# Fitting a minibinder to the helices and strand edge of a PIN-like protein

This site posed a mixed chemical problem. A binder had to pair with an exposed β-strand and cover nonpolar patches on the neighbouring helices, while accommodating the acidic and basic side chains scattered around them. The target was a DUF5615 family PIN-like protein from a Flavobacteriales bacterium, possibly a single domain of it.

Target sequence: MKFLVDVCLSREVAGAVAAAQGNCLHWLAIGPDNARDSEIMAWCTTNDHVLITADQDFGSILKYTGAKGPSVILLRTPDHAPATVVPLVLDVIERFAKELKDGCLIAVDERAARLRRLPIE

Starting binder, 74 residues: GNYYRVVRFNFESMVDHYFKALILLIKASGLGEELLELFRDRYRRRNGRLSREDYQEMLRIYREARRRRRRRRQ

The two are predicted to dock like this:
Amino acid sequence: MKFLVDVCLSREVAGAVAAAQGNCLHWLAIGPDNARDSEIMAWCTTNDHVLITADQDFGSILKYTGAKGPSVILLRTPDHAPATVVPLVLDVIERFAKELKDGCLIAVDERAARLRRLPIE
Amino acid sequence: GNYYRVVRFNFESMVDHYFKALILLIKASGLGEELLELFRDRYRRRNGRLSREDYQEMLRIYREARRRRRRRRQ
Repeated sequence: MKFLVDVCLSREVAGAVAAAQGNCLHWLAIGPDNARDSEIMAWCTTNDHVLITADQDFGSILKYTGAKGPSVILLRTPDHAPATVVPLVLDVIERFAKELKDGCLIAVDERAARLRRLPIE
Repeated sequence: GNYYRVVRFNFESMVDHYFKALILLIKASGLGEELLELFRDRYRRRNGRLSREDYQEMLRIYREARRRRRRRRQ
């Protein structure tokens, strides 16, 4: 399973996930820092990547478009420092591997992961 | 159909992920082998059962090391 880390998260997050999972890219290795959200999502769908982001807009896009993918891990933590987000991302990836392959949105904060299947109503 | 599922985190079930994350971040940040050995040794001495206090101390050490490296960047 392949992962893409959005611009709003550090390259260190992408590096740690890559070391754990074998396949993780940071968006700045692929495209510009001003890419549209739809461009990033289309790239993830075409290249079969799960998106890891803190940008709430991706959740809204999935809801409004009724899209079946890409799967999104959406961070809602109080900060996005690598030491805050990486342990949660690693746990979510291991716990929900099947759901992430099937298409889901996982909203993650320090207390819980909340999962919805795609498409969102 | 769609469904909603909630999984709550607790420290004891996640301690291995917390430890693994620190190890991976030290490697990704280039903070050095000495810090890796310090953290691995603590994990080993606790038989993989780090307390929250053990983890918080390790996290504090990691953050200080990262802060010192950032001050030395261009």

Nothing was measured in a lab: the structures were computed, and every effect was judged from the modelled interface. Each round mutated the best binder so far, called the parent, and was compared with it.

## The acidic contact of helix 3

In round 1, Arg66Ile was predicted to impair binding. Arg66, on the binder's third helix, had formed a salt bridge with target Glu12, whereas isoleucine made no steady contact. A short hydrocarbon side chain offers a carboxylate nothing, so the missing charge pair was the likely cause, although binder Tyr3 and Lys20 also lost packing. The starting design remained the parent.

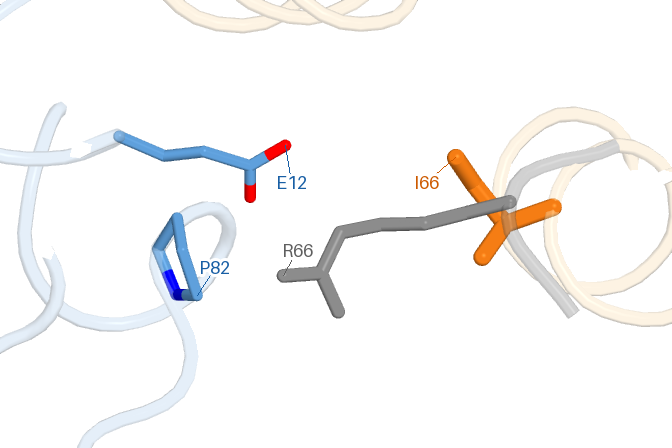
Arg66Ile near target Glu12 and Pro82, with the old side chain in gray, the new one in orange and target residues in blue. Here and below, any dashes link polar atoms that lie close in one sampled model; only those that persist from model to model count as bonds in the text.

## The N-terminal segment and helix 1

Round 2 combined Tyr3Glu + Ser29Leu, and predicted affinity increased. In the binder's N-terminal loop, Tyr3 had rested against target Leu115 and Arg117. Glutamate gave up the leucine contact but engaged Arg117 through a salt bridge and a backbone hydrogen bond. On helix 1, Leu29 packed against target Glu12, where serine had made a hydrogen bond. The new charge pair was a plausible benefit, but neither mutation was tested alone. Both were carried forward.

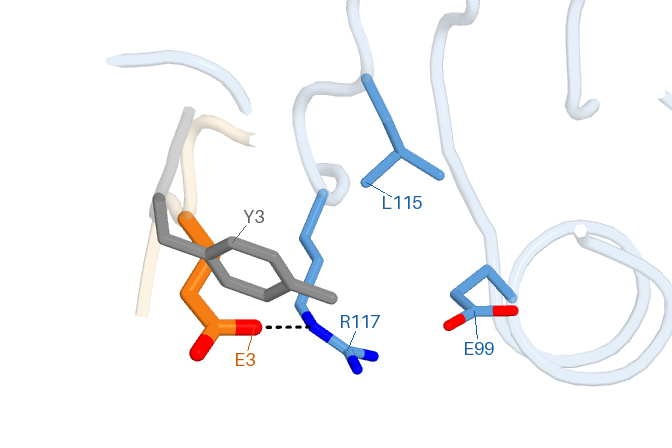
Tyr3Glu with target Glu99, Leu115 and Arg117.

The round 3 variant, Tyr4Asp + His17Phe + Leu24Trp, was predicted to bind much more weakly and was dropped. Asp4, on the binder's strand, added salt bridges to target Arg114 and Arg116, which tyrosine had lain against. On helix 1, Phe17 kept histidine's packing but could not reproduce its hydrogen bonds to target Asp91 and Glu94. Trp24 touched target Glu12, Gly15 and Ala16, where leucine had covered Ala16 and Ala19. Lost polar bonds or added bulk could have outweighed the new salt bridges.

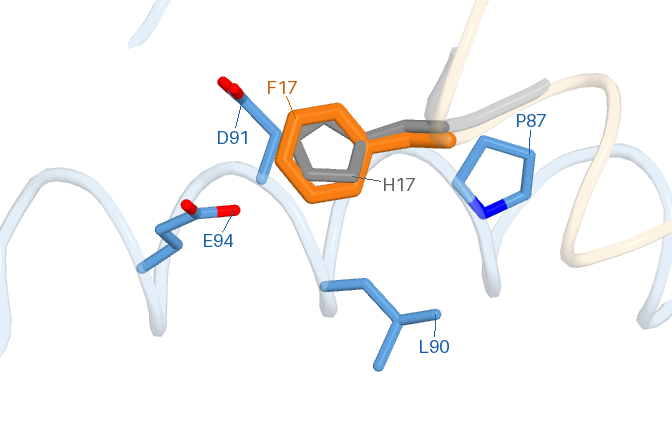
His17Phe with target Pro87, Leu90, Asp91 and Glu94.

## The loop after the binder's strand

Phe9Arg, in round 4, left predicted affinity about the same and was not kept. The ring had nestled among target Leu88, Val108, Arg111, Ala112 and Ala113. Arginine surrendered most of that packing, but formed a salt bridge with target Asp91 and hydrogen bonds to the backbone of Asp109 and Ala112. Polar contacts apparently could stand in for nonpolar ones here.

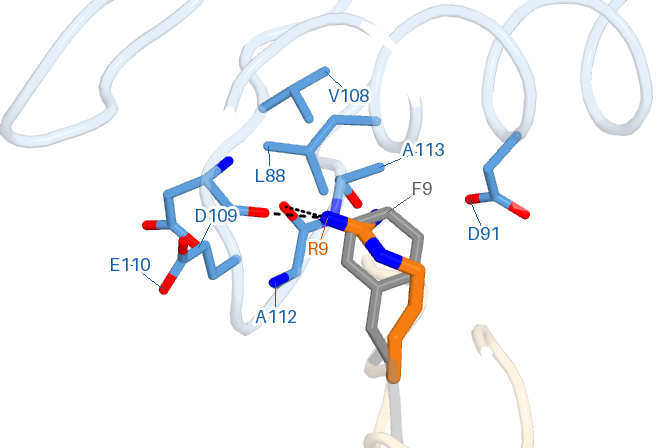
Phe9Arg with target Leu88, Asp91, Val108, Asp109 and Ala112.

Round 5 tried Phe9Ile, again with little change in predicted binding, so phenylalanine stayed. Isoleucine lay against target Glu110, Arg111 and Ala112 without reaching Leu88 or Val108. All three residues tried here made the same backbone hydrogen bond to target Arg111, suggesting that the loop's placement mattered more than its side chain.

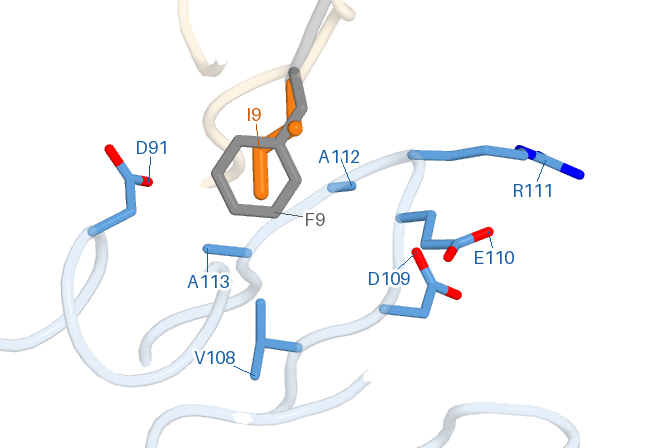
Phe9Ile with target Val108, Glu110, Arg111 and Ala112.

## The face of helix 1

With His17Leu in round 6, predicted affinity decreased, and the mutation was discarded. Leucine still covered target Pro87, Leu90 and Asp91, but the hydrogen bonds to Asp91 and Glu94 disappeared, as did some contacts of binder Glu3 and Tyr4. The position lay where nonpolar surface met carboxylates, and a pure hydrocarbon probably satisfied only half of that environment.

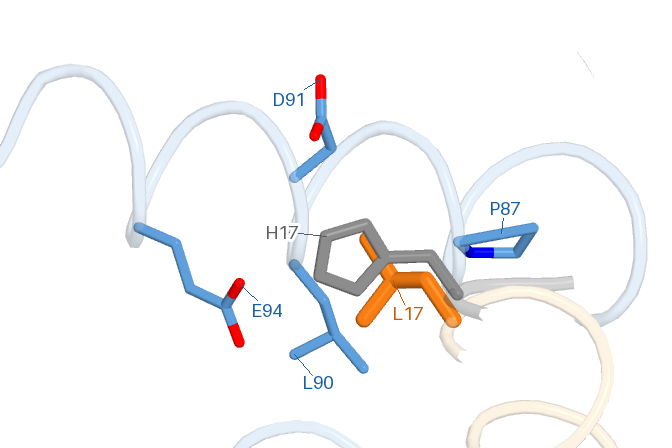
His17Leu with target Pro87, Leu90, Asp91 and Glu94.

Lys20Trp was predicted to bind more weakly in round 7, leaving the parent in place. Lysine had leaned on target Leu90, while tryptophan found no steady partner. Removing a flexible positive side chain near target Glu94 may have been unfavourable, though the contacts did little to explain the result.

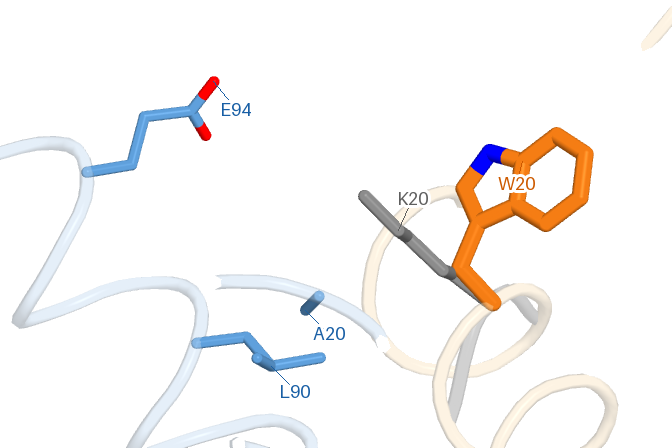
Lys20Trp near target Ala20, Leu90 and Glu94.

Round 8 introduced Leu24Ala, which was predicted to improve binding. Leucine had touched target Ala16 and Ala19; alanine sat against Ala16 and Ala20. Further along the helix, binder Leu25 gained contact with target Ala16, and binder Ala28 with target Gly15. This stretch of the target had very small side chains, so trimming the binder probably let the helices settle closer together. This became the parent.

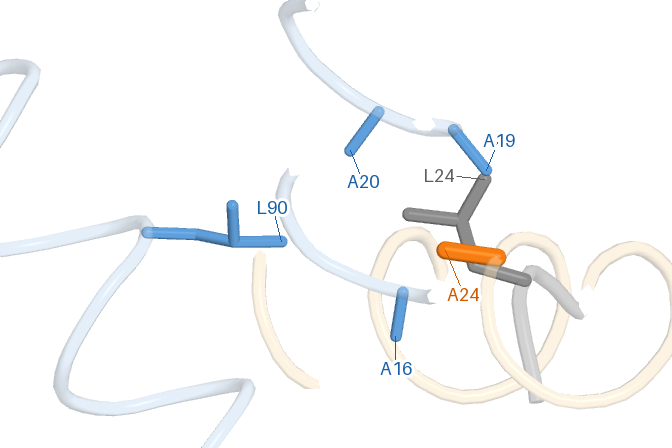
Leu24Ala with target Ala16, Ala19, Ala20 and Leu90.

In round 9, Asp16Arg made no appreciable difference to predicted affinity and was not adopted. The binder's aspartate had no steady contact, and arginine reached target Glu94 to form a salt bridge. Exposed charge pairs compete with water, which may explain why this one achieved so little alone.

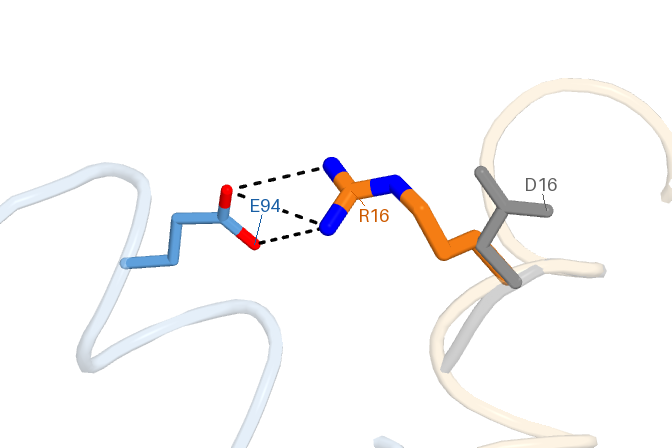
Asp16Arg with target Glu94.

## The strand pairing and the flanking contacts

Arg5Leu + Lys20Arg, in round 10, was predicted to impair binding and was rejected. On the binder's strand, Leu5 retained arginine's packing on target Phe96 and its backbone hydrogen bond to Leu115, but lost the salt bridge to Glu99. Arg20 paired with target Glu94, where lysine had by then only grazed Leu90. The lost Glu99 bridge was the more obvious suspect, though its effect was not isolated.

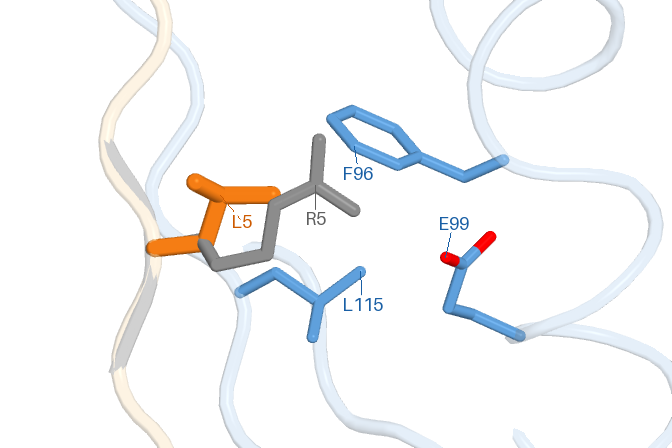
Arg5Leu with target Phe96, Glu99 and Leu115.

Round 11 tested Val7Arg + Lys20Arg, and predicted affinity held about level, so the parent stayed. Arg7 preserved valine's packing on target Arg95 and Phe96 and its backbone bond to Ala113. It added a salt bridge to target Asp91, but also brought positive charge near Arg95, possibly offsetting the gain. Arg20 again paired with target Glu94. Its being tolerated here pointed further toward Arg5Leu as the trouble in round 10.

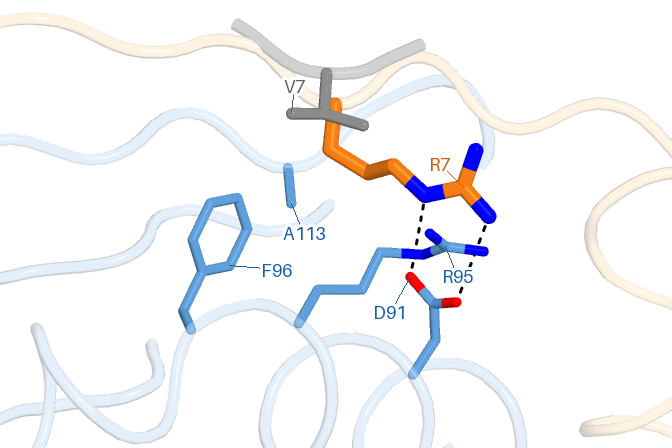
Val7Arg with target Asp91, Arg95, Phe96 and Ala113.

Predicted affinity decreased sharply in round 12 with Glu3Leu + Tyr62Gln + Arg66Glu, and none was kept. Leu3 touched target Arg114 in place of the salt bridge to Arg117. On helix 3, Gln62 lost tyrosine's faint contact with target Ala83, and Glu66 lost the bridge to target Glu12. Putting an acid where a base had paired with an acid was probably costly, consistent with round 1, but the other mutations may have contributed.

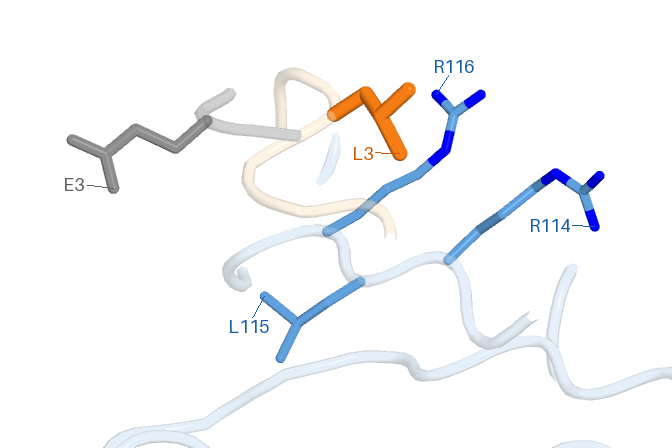
Glu3Leu with target Arg114, Leu115 and Arg116, the old binder laid onto the new pose.

In round 13, Tyr4Ile + His17Tyr was predicted to bind about as well as the parent, which was retained. Ile4 kept contact with target Arg116 but lost tyrosine's packing and hydrogen bond to Arg114. Tyr17 covered target Pro87, Leu90, Asp91 and Glu94, and still hydrogen-bonded to Glu94. Unlike leucine or phenylalanine, it shared histidine's combination of a ring and a polar group, which plausibly made it acceptable.

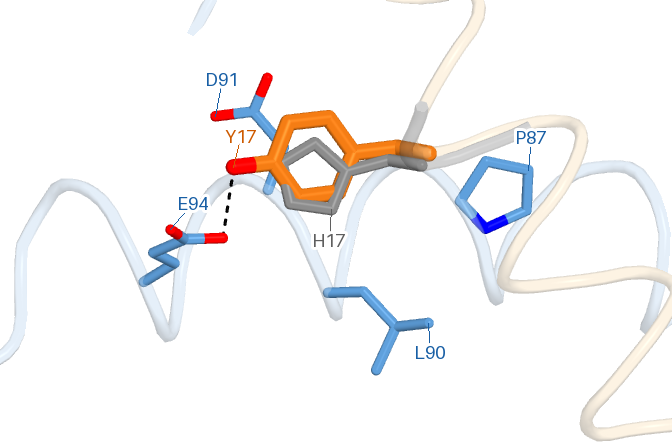
His17Tyr with target Pro87, Leu90, Asp91 and Glu94.

## The helices around target Pro87 and Glu12

Round 14, Met14Ile + Ala21Ile, was predicted to impair binding severely and was abandoned. In the parent's helix 1, Met14 lay across target Pro87, Leu88 and Asp91, and Ala21 fitted against Val86 and Pro87. The variant could not be placed reliably on the target, so its contacts were unknown. Stiff, β-branched side chains may have crowded this close fit, but either mutation could have been responsible.

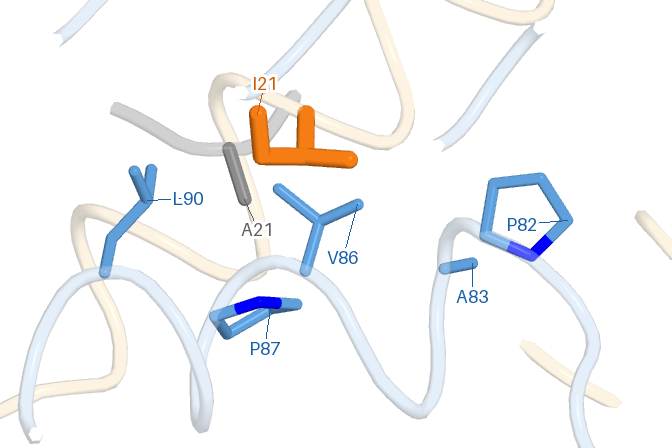
Ala21Ile with target Pro82, Ala83, Val86, Pro87 and Leu90.

Arg5Phe + His17Gln + Tyr62Leu followed in round 15 and was predicted to bind far more weakly, so the parent stood. Phe5 kept the backbone bond to target Leu115 and packed against it, but lost Glu99 and Phe96. Gln17 still hydrogen-bonded to target Glu94, yet no longer covered Pro87 or Leu90. Leu62 made no steady contact, and binder Met14 slipped off target Pro87 and Leu88. Although blame could not be assigned, the result fitted the idea that position 17 needed packing as well as polarity.

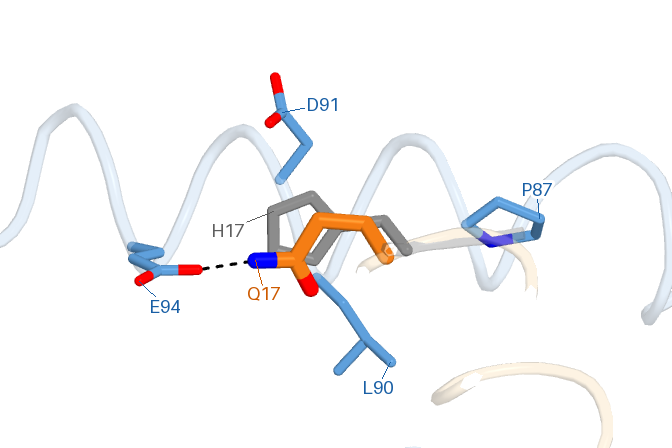
His17Gln with target Pro87, Leu90, Asp91 and Glu94.

Round 16's Arg66Lys left predicted binding essentially unchanged, and arginine stayed. Lysine maintained the salt bridge to target Glu12. Alongside the isoleucine and glutamate variants, this suggested that positive charge mattered more than the particular basic group.

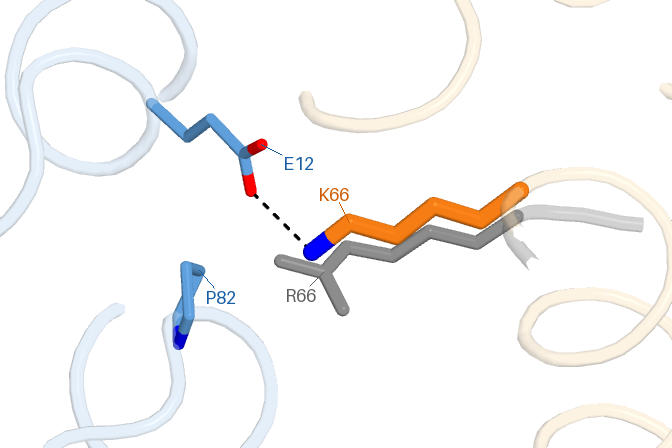
Arg66Lys with target Glu12 and Pro82.

## The acidic patch and the far end of helix 1

In round 17, Val7Arg + Asp16Arg + Lys20Arg was predicted to bind more tightly and became the parent. Arg7 paired with target Asp91 while remaining close to Arg95. Binder Arg16 and Arg20, replacing residues with little or no contact, both paired with target Glu94, and Arg20 also packed on Leu90. Binder Asn2 meanwhile lost its contacts near the target's C-terminus. These mutations had been neutral when split between rounds 9 and 11, so small electrostatic gains may have accumulated.

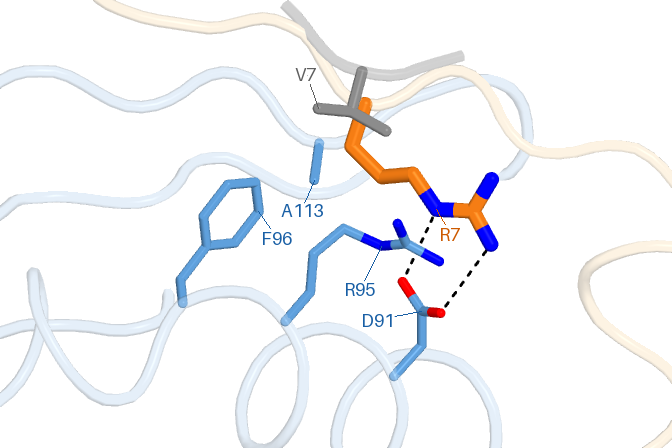
Val7Arg with target Asp91, Arg95, Phe96 and Ala113.

Gly1Val + Leu25Val + Lys27Glu, in round 18, caused a large decrease in predicted affinity and was not kept. Leu25 had spanned target Ala16, Pro82 and Ala83, while Gly1 had only brushed target Pro119 and Ile120, and Lys27 target Ala19. No dependable bound arrangement emerged for the variant. Shortening Leu25 to valine, which also suits helices less well, was the likeliest cause, but remained an inference.

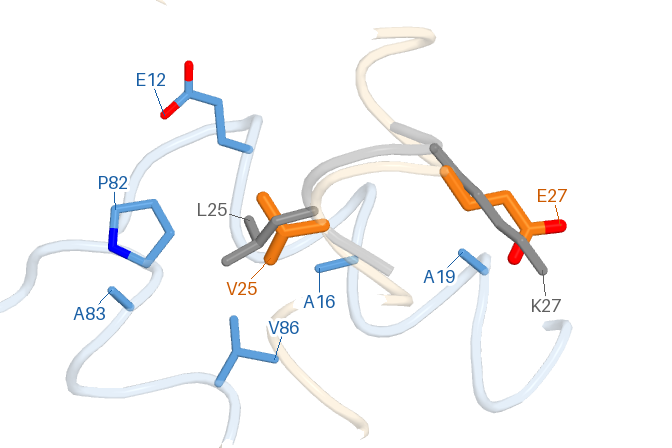
Leu25Val and Lys27Glu with target Glu12, Ala16, Ala19, Pro82, Ala83 and Val86.

## The interface as a whole

The best design came from round 17 and carried Tyr3Glu + Val7Arg + Asp16Arg + Lys20Arg + Leu24Ala + Ser29Leu. It had a confidently modelled interface and was predicted to bind much more tightly than the starting binder.

Final sequence: GNEYRVRRFNFESMVRHYFRALIALIKALGLGEELLELFRDRYRRRNGRLSREDYQEMLRIYREARRRRRRRRQ

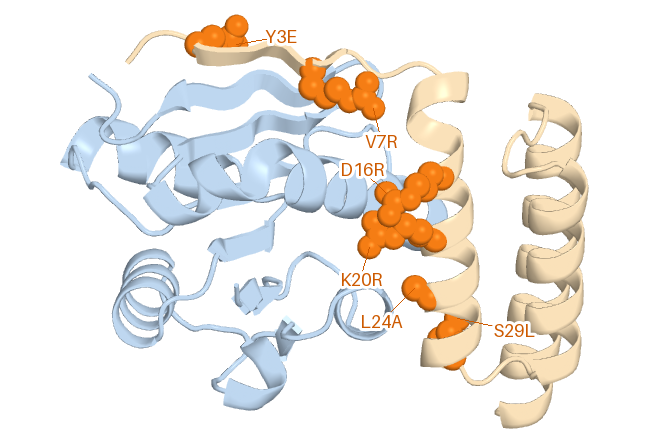
The final complex, with the target in pale blue, the binder in pale orange and side chains that differ from the start as orange spheres.

The predictions favoured a binder anchored by backbone pairing from positions 5, 7 and 9 to target Leu115, Ala113 and Arg111, with considerable side-chain freedom at position 9. Along helix 1, they favoured a small residue at 24 against the target's alanines, and a ring capable of hydrogen bonding at 17. Met14, Ala21 and Leu25 supplied nonpolar packing and appeared best left alone, though they were only changed in combinations.

Around that core, the predictions favoured positive charge facing the target's acids: arginine or lysine at 66 for Glu12, probably arginine at 5 for Glu99, and arginines at 7, 16 and 20 together for Asp91 and Glu94. Glu3 and Leu29 helped as a pair, although the Glu3 salt bridge was not a steady feature of the final model. The changes to avoid were removing the charge at 66 or probably 5, a purely nonpolar residue at 17, tryptophan at 20 and, less certainly, bulky or β-branched residues where the helices packed closely.